# BolA from Aliikangiella: reading a minibinder interface step by step

The target is a BolA family transcriptional regulator from Aliikangiella.

Target sequence: MSTNTIDNQQRIERMTDLLNQSLAPTKLEIIDDSHLHAGHAGAKSGKGHFTVIIQSGQFEGLGRVKQQQLVYQALGDMMQTDIHALVIKIT

Starting binder: SEEEIYEELEELLDEIEEVDDVIKEEIGDNEELIELIDQIMVLNTQVMRIGMYSDSEIEFRRELNRKKNEFKRIKERLKRILKRINQ

The predicted pose of the binder on its target:
């Protein structure tokens, strides 16, 4: 059993808490994409690959870049410590 | 202008998202696509950071051009991989 898998479940819980606290999303799903990268360079960093699917009333009136910036800001330090790559899909 | 910069960034991010979708749909256990999906997800993160942290319009455009060139190479590689898979 890979410790990376256990760590990513904890990362998803932390990401979920941060996004709920900052953006009060009406839809939130965080996908661990590590299965797409097993045994390759991304796994060497010890950080995770995630897709965030999110909808929030706080996105109203903002362009796509600004909406994604709010997500990055909410995740804060995790972007340096825990997340190797992130794709954000706003629905 | 700032509006033009954000429009160019949004266009690139939209194209990257489309490629991410294509790769993930086709990926299975294909080793070449597994390597390529890592590259595209990292590129998406790097492009977002350009919009958040660039110090000047000149630096923004320089970095954006570098990422556009990297993205073009990823698209060309994806095209070749898909051609082989479909033959």
């Amino acid at each position: 059993m890979s410790t990376n898998t256990i760590d990513n479940q904890q990362r998803i819980e932390r990401m979920t808490d941060l996004l709920n606290q900052s953006l009060a999303p009406t839809k939130l799903e965080i996908i661990d994409d590590s299965h797409l990268h097993a045994g390759h360079a991304g796994a060497k960093s010890g950080k995770g690959h995630f897709t965030v699917i999110i909808q929030s009333g706080q996105f109203e009136g903002l362009g796509r870049v600004k909406q994604q910036q709010l997500v990055y800001q909410a995740l804060g330090d995790m972007m340096q410590t825990d997340i190797h790559a992130l794709v954000i899909k706003i629905t | 202008s700032e509006e033009e910069i954000y429009e160019e960034l949004e266009e690139l991010l939209d194209e990257i998202e489309e490629v991410d979708d294509v790769i993930k749909e086709e990926i299975g256990d294909n080793e070449e696509l597994i390597e390529l999906i890592d590259q595209i997800m990292v590129l998406n993160t790097q492009v977002m950071r350009i919009g958040m942290y660039s110090d000047s319009e000149i630096e923004f455009r320089r970095e954006l051009n570098r990422k556009k060139n990297e993205f073009k190479r990823i698209k060309e590689r994806l095209k070749r991989i898909l051609k082989r898979i479909n033959q």

The structures and binding effects below all come from computation; none was measured in a laboratory.

## 1. I37L/M48Q

Is I37L/M48Q, on the binder's second helix, expected to increase its affinity for the target?

Prediction: No; no change is expected, and the working design stays as it was. Ile37 packs on the target's His37, and Leu37 keeps that contact and adds Leu36. Met48 lies against Gln68, Gln69 and Tyr72; Gln48 gives up Gln69 but hydrogen-bonds to Tyr72. Elsewhere, binder Lys24 loses its hydrogen bond to Thr51. A plausible inference is that Gln48's new polar contact makes up for the greasy surface lost.

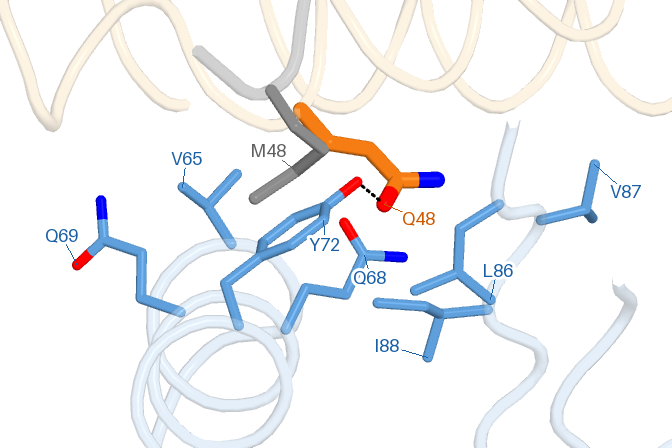
Close-up of M48Q near target residues Gln68, Gln69 and Tyr72, with the old side chain gray, the new one orange and the target's residues blue. Each close-up shows one of several predicted models, with close polar atoms joined by dashes; the text goes by what most predictions agree on, which may be fewer bonds.

## 2. Y6E/D20V

Would the Y6E/D20V variant, with both substitutions on the first helix, be preferred over the working design for engaging the target?

Prediction: No, the working design is expected to bind better, and it is kept. There, Tyr6 packs on the target's Val65 and Lys66, while Asp20 forms a salt bridge with Lys89. The variant's own pose is too uncertain to read. Val20 carries no charge to offer Lys89, which may explain part of the loss, but the pair can't be separated.

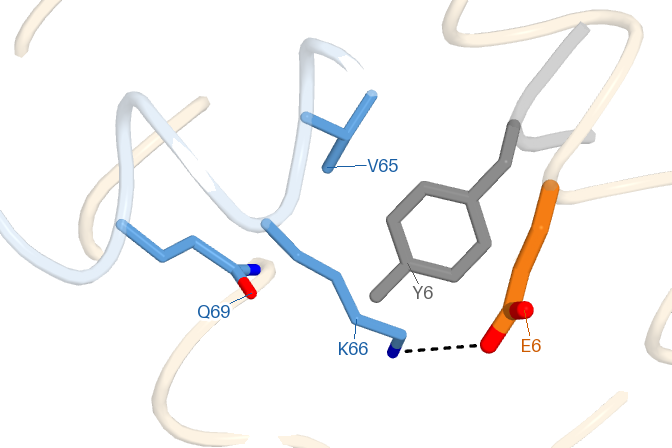
Close-up of Y6E near target residues Val65, Lys66 and Gln69.

## 3. I37N/M41Y

Would I37N/M41Y, one helical turn apart on the second helix, likely compromise the binder's hold on the target?

Prediction: Yes, likely compromising it, so the working design stands. Ile37 packs on the target's His37, and Met41 reaches Asp33, His49 and Val87. No reliable pose shows what replaces these contacts. One inference is that polar Asn37 is a poor substitute for a greasy side chain here; the role of Tyr41 remains open.

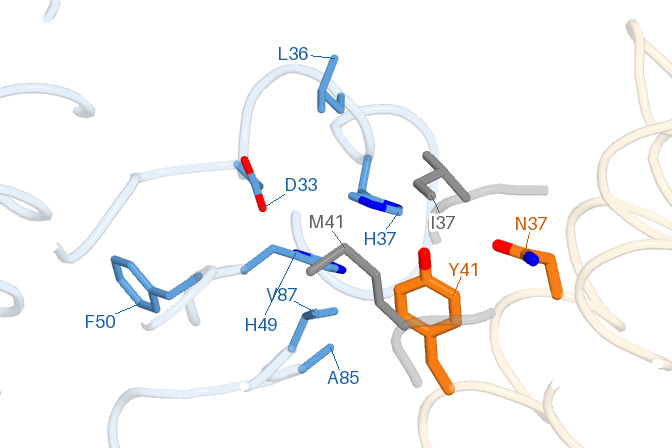
Close-up of M41Y and I37N near target residues Leu36, His37, His49 and Val87.

## 4. K24M/M41H

Does K24M/M41H, one substitution on each helix, leave binding intact?

Prediction: Yes, essentially untouched, though the working design is not replaced. Lys24 has a salt bridge with the target's Asp33, a hydrogen bond to Thr51 and packing on Leu36; Met24 holds none of these steadily. His41 keeps only Val87 of Met41's three contacts. Binder Asp21 also loses its salt bridge with Lys89, while Asp38 gains a hydrogen bond to His37. These contacts don't explain why so much loss should cost so little.

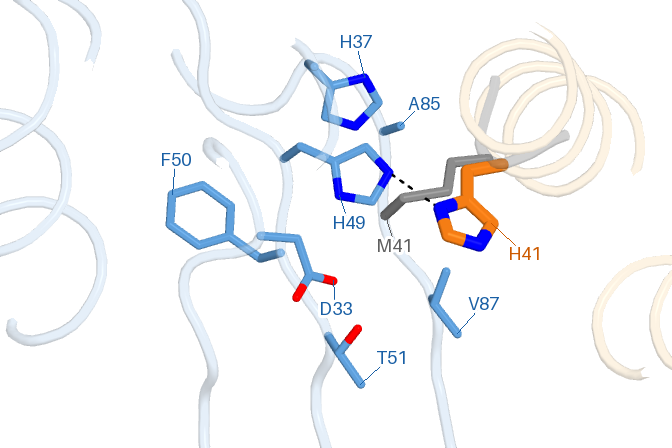
Close-up of M41H near target residues Asp33, His49, Phe50 and Val87.

## 5. E35S/G51S

Does E35S/G51S, on the second helix, strengthen how the binder holds onto the target?

Prediction: Yes, it strengthens binding, and both substitutions are carried forward. Position 35 only grazes the target's His40, before and after. At position 51, the binder's backbone already hydrogen-bonds to Gln69, and Ser51 adds a second hydrogen bond from its side chain. Binder Asp20 also comes to pack on Val87. The likeliest inference is that Ser51's hydroxyl suits polar Gln69, although the two substitutions were not tested apart.

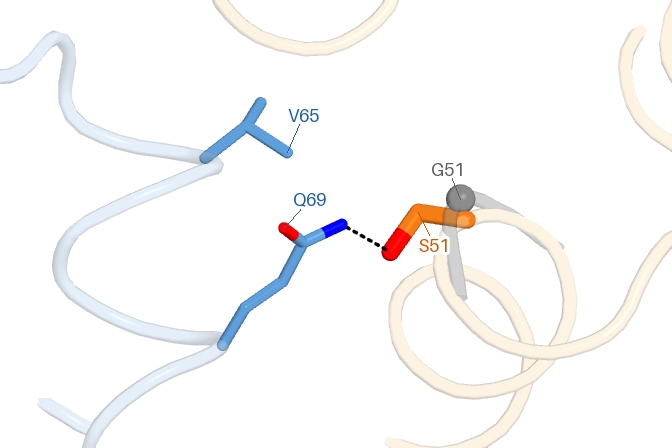
Close-up of G51S near target residues Val65 and Gln69.

## 6. E17W

Tighter or looser binding after E17W, on the first helix?

Prediction: Neither, really; the working design keeps Glu17. Glu17 forms a salt bridge with the target's Arg64 and packs on Lys89. Trp17 loses the salt bridge but still packs on Lys89, and binder Met52 picks up a contact with Gln73. Perhaps the broad aromatic surface of Trp compensates for the missing charge.

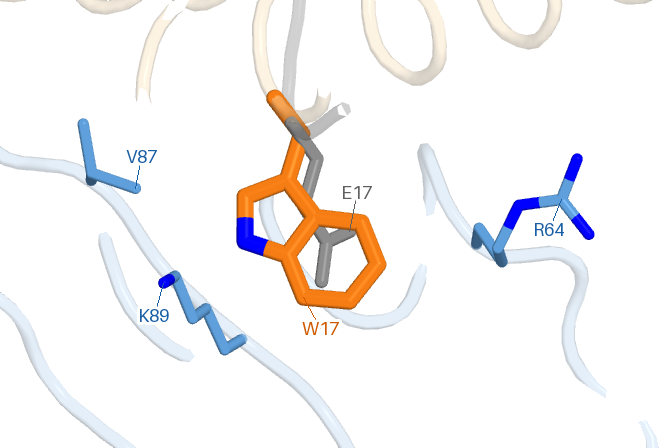
Close-up of E17W near target residues Arg64, Val87 and Lys89.

## 7. E10Q/I34D/D38E/R49E

Is E10Q/I34D/D38E/R49E, with the first substitution on helix one and the rest on helix two, expected to increase the binder's affinity for the target?

Prediction: No; a large decrease is expected, and none of the four is kept. In the working design, the side chains of Glu10 and Arg49 hydrogen-bond to the target's backbone at Arg64 and Met79. Ile34 packs on His40, and Asp38 hydrogen-bonds to His37 and His49. The variant has no dependable pose. I34D puts a charge where a greasy side chain sat, a plausible source of trouble, but blame can't be divided among four changes.

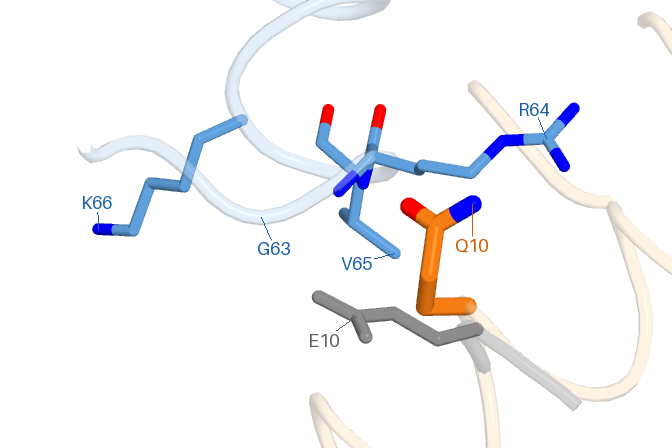
Close-up of E10Q, laid onto the earlier design's pose, near target residues Gly63, Arg64, Val65 and Lys66.

## 8. V42Y/R49F

Would the V42Y/R49F variant, altered twice on the second helix, be preferred over the working design for engaging the target?

Prediction: No, the working design is expected to bind far better, and it remains. Val42 packs on the target's His84, and Arg49's side chain hydrogen-bonds to the backbone of Met79. What the two aromatic replacements do instead can't be seen with confidence. Tyr is much larger than Val, so crowding near His84 is one possible reason.

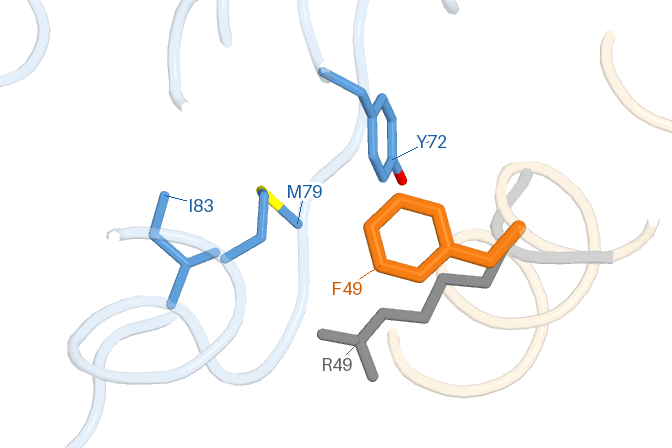
Close-up of R49F, laid onto the earlier design's pose, near target residues Tyr72, Met79 and Ile83.

## 9. E10K/M52A

Would E10K/M52A, one substitution on each helix, likely compromise the binder's hold on the target?

Prediction: Yes, likely compromising it severely; the working design is unchanged. Glu10's side chain hydrogen-bonds to the backbone of the target's Arg64 and packs on Val65, while Met52 packs on Gln69 and Tyr72. The variant's contacts can't be modelled reliably. Lys10 would bring a positive charge close to positive Arg64, which probably hurts, though the smaller Ala52 may share the blame.

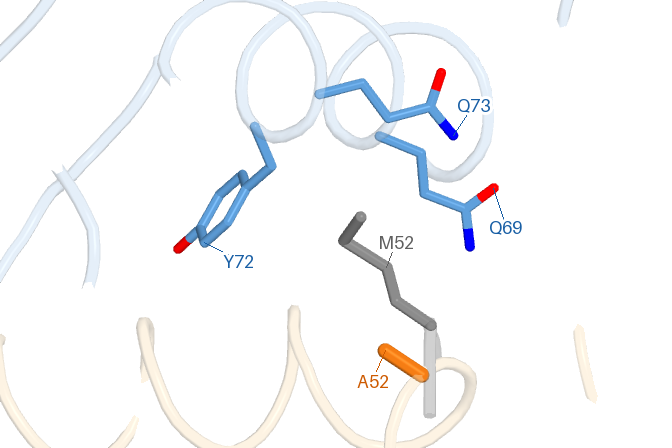
Close-up of M52A, laid onto the earlier design's pose, near target residues Gln69, Tyr72 and Gln73.

## 10. T45L/M48T

Does T45L/M48T, on the second helix, leave binding intact?

Prediction: No, it impairs binding badly, and the working design carries on without it. Thr45's side chain hydrogen-bonds to the target's backbone at Leu86, and Met48 packs on Gln68, Gln69 and Tyr72. The new arrangement is unclear. The Leu side chain can't form a hydrogen bond, so that link is presumably lost, but M48T came along too.

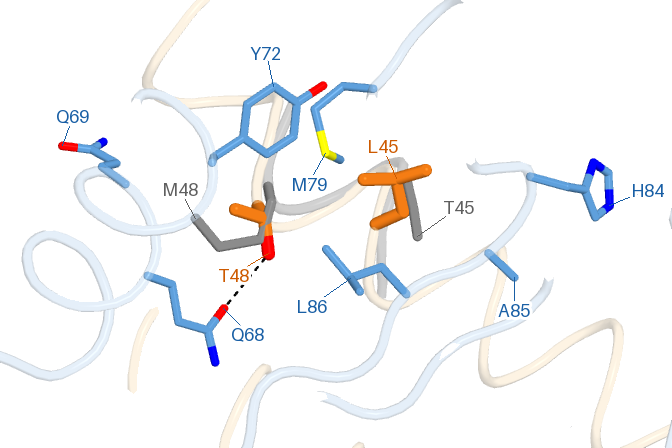
Close-up of T45L and M48T near target residues Gln68, Gln69, Tyr72 and Leu86.

## 11. D38T

Does D38T, in the middle of the second helix, strengthen how the binder holds onto the target?

Prediction: Yes, it strengthens binding, and Thr38 joins the working design. Asp38 hydrogen-bonds to the target's His37 and His49 and packs on His37. Thr38 keeps both contacts with His37 but loses His49. Binder Met41 gains packing on Phe50, while Val42 loses its contact with His84. The added greasy contact at Phe50 may outweigh the losses, but that is only an inference.

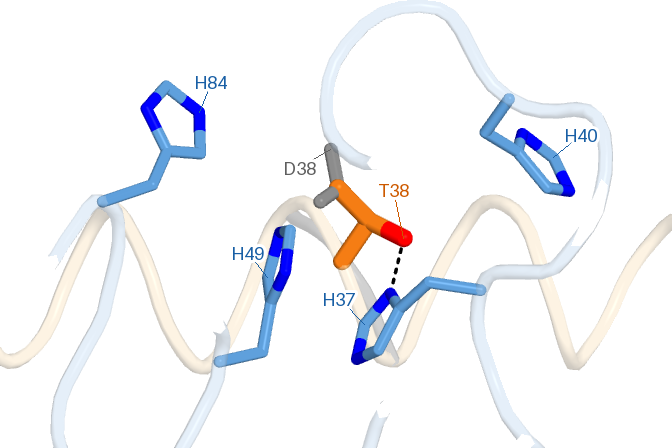
Close-up of D38T near target residues His37, His40, His49 and His84.

## 12. Y6E/E10N/I34M/M48V

Tighter or looser binding after Y6E/E10N/I34M/M48V, two substitutions on each helix?

Prediction: Tighter, and all four are carried forward. Glu6 keeps Tyr6's packing on the target's Val65 and Lys66 and adds a salt bridge with Lys66. Asn10's side chain hydrogen-bonds to the backbone of both Arg64 and Val65, where Glu10 reached only Arg64. Met34 packs on Leu36, which Ile34 merely grazed, and Val48 retains all of Met48's contacts. Binder Asn44 and Thr45 gain hydrogen bonds to Gln68 and Tyr72. The opposite charges of Glu6 and Lys66 plausibly help, but no single substitution can claim the gain.

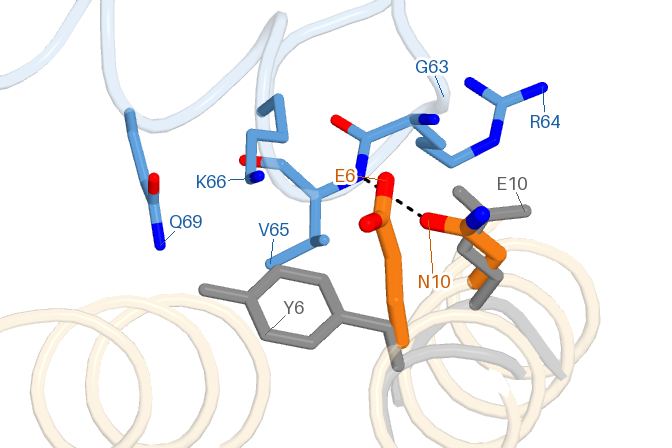
Close-up of E10N and Y6E near target residues Gly63, Arg64, Val65 and Lys66.

## 13. V42I/R49H/S51H/M52F

Is V42I/R49H/S51H/M52F, all on the second helix, expected to increase the binder's affinity for the target?

Prediction: No; a large decrease is expected, and the working design is retained. Ile42 still packs on the target's His84, and His49 now packs on Tyr72. His51 keeps a side-chain hydrogen bond to Gln69, but the backbone one disappears. Met52 packs on Gln69, Tyr72 and Gln73; Phe52 holds no steady contact. Binder Glu17 also loses its salt bridge with Lys89. Bulky, rigid Phe may fit poorly where flexible Met did well, though four changes are mixed here.

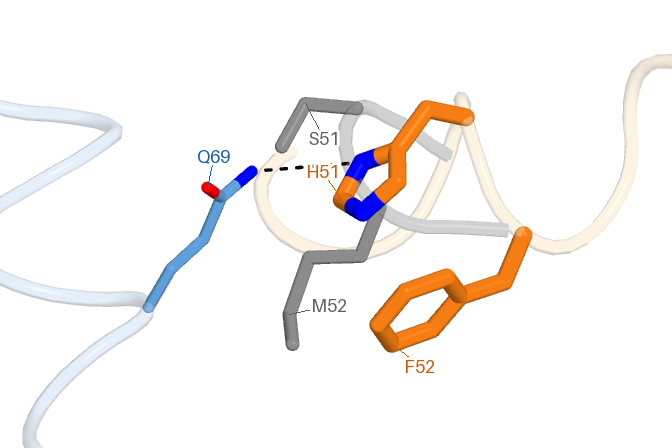
Close-up of M52F and S51H near target residue Gln69, with the old binder laid onto the new pose.

## 14. E31L/V42E

Would the E31L/V42E variant, changed at two places on the second helix, be preferred over the working design for engaging the target?

Prediction: No; neither is expected to bind better, so the working design stays. Position 31 has no steady contact with the target either way. Glu42 keeps Val42's packing on His84 and adds a hydrogen bond to it, while binder Thr45 loses its hydrogen bond to Tyr72. The extra polar contact at His84 seems to be worth little.

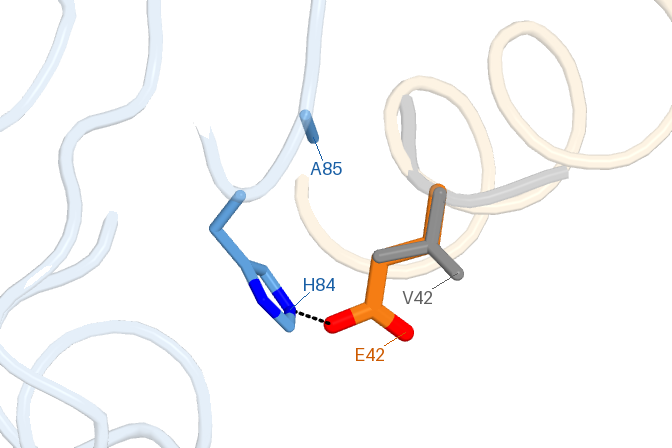
Close-up of V42E near target residues His84 and Ala85.

## 15. V42E

Would V42E alone likely compromise the binder's hold on the target?

Prediction: Unlikely; the hold probably stays the same, and Val42 remains in the working design. Glu42 again packs on the target's His84 and hydrogen-bonds to it. Tested by itself, the substitution still brings no expected gain, which suggests that His84 accepts a greasy or a polar neighbor about equally well.

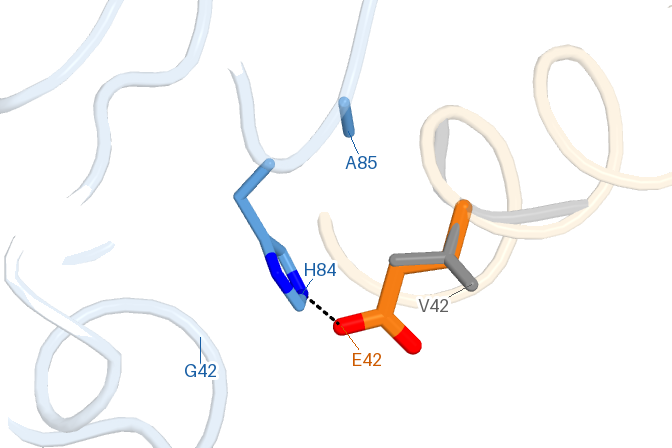
Close-up of V42E near target residues Gly42, His84 and Ala85.

## 16. Y53N

Does Y53N, near the end of the contact region on the second helix, leave binding intact?

Prediction: Yes, essentially untouched, and the working design keeps Tyr53. Neither Tyr53 nor Asn53 has a steady contact with the target, so a change in size and aromaticity here probably has little to act on.

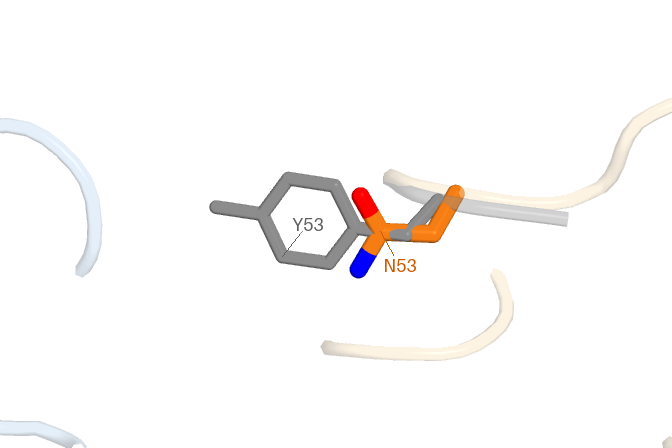
Close-up of Y53N, with no target residue close enough to be drawn.

## The final design

The best design carries E35S/G51S, D38T and Y6E/E10N/I34M/M48V, and is predicted to bind far better than the start.

Final binder: SEEEIEEELNELLDEIEEVDDVIKEEIGDNEELMSLITQIMVLNTQVVRISMYSDSEIEFRRELNRKKNEFKRIKERLKRILKRINQ

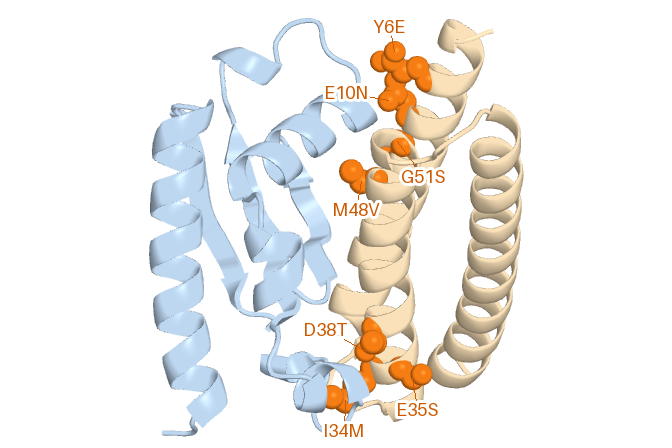
The whole final complex, with the target pale blue, the binder pale orange and the side chains that differ from the start shown as orange spheres.

## What this target wants from a binder

On the first helix, the predictions favor acidic side chains facing the target's basic residues: Glu6 toward Lys66, Asp14 toward Arg64, and Glu17, Asp20 and Asp21 toward Lys89. Not every charge is essential, since E17W costs nothing. Position 10 suits a polar side chain that can reach the backbone of Arg64 and Val65; Lys there is best avoided, though it was tested only alongside M52A.

On the second helix, greasy side chains suit positions 34, 37 and 41, which cover Leu36, Phe50 and Val87. Asp34 and Asn37 appear only in losing combinations, while His41 is tolerated alongside K24M. Thr38 is the clearest single gain. Thr45 should keep its hydrogen bond to the backbone of Leu86, and Ser51 pairs well with Gln69. Val or Met fits position 48, and Met is the safest choice at 52, where both Ala and Phe sit in losing groups. Arg49 is also best left alone: Glu, Phe and His all accompany large losses, though never in isolation. Positions 42 (Val or Glu) and 53 offer more freedom.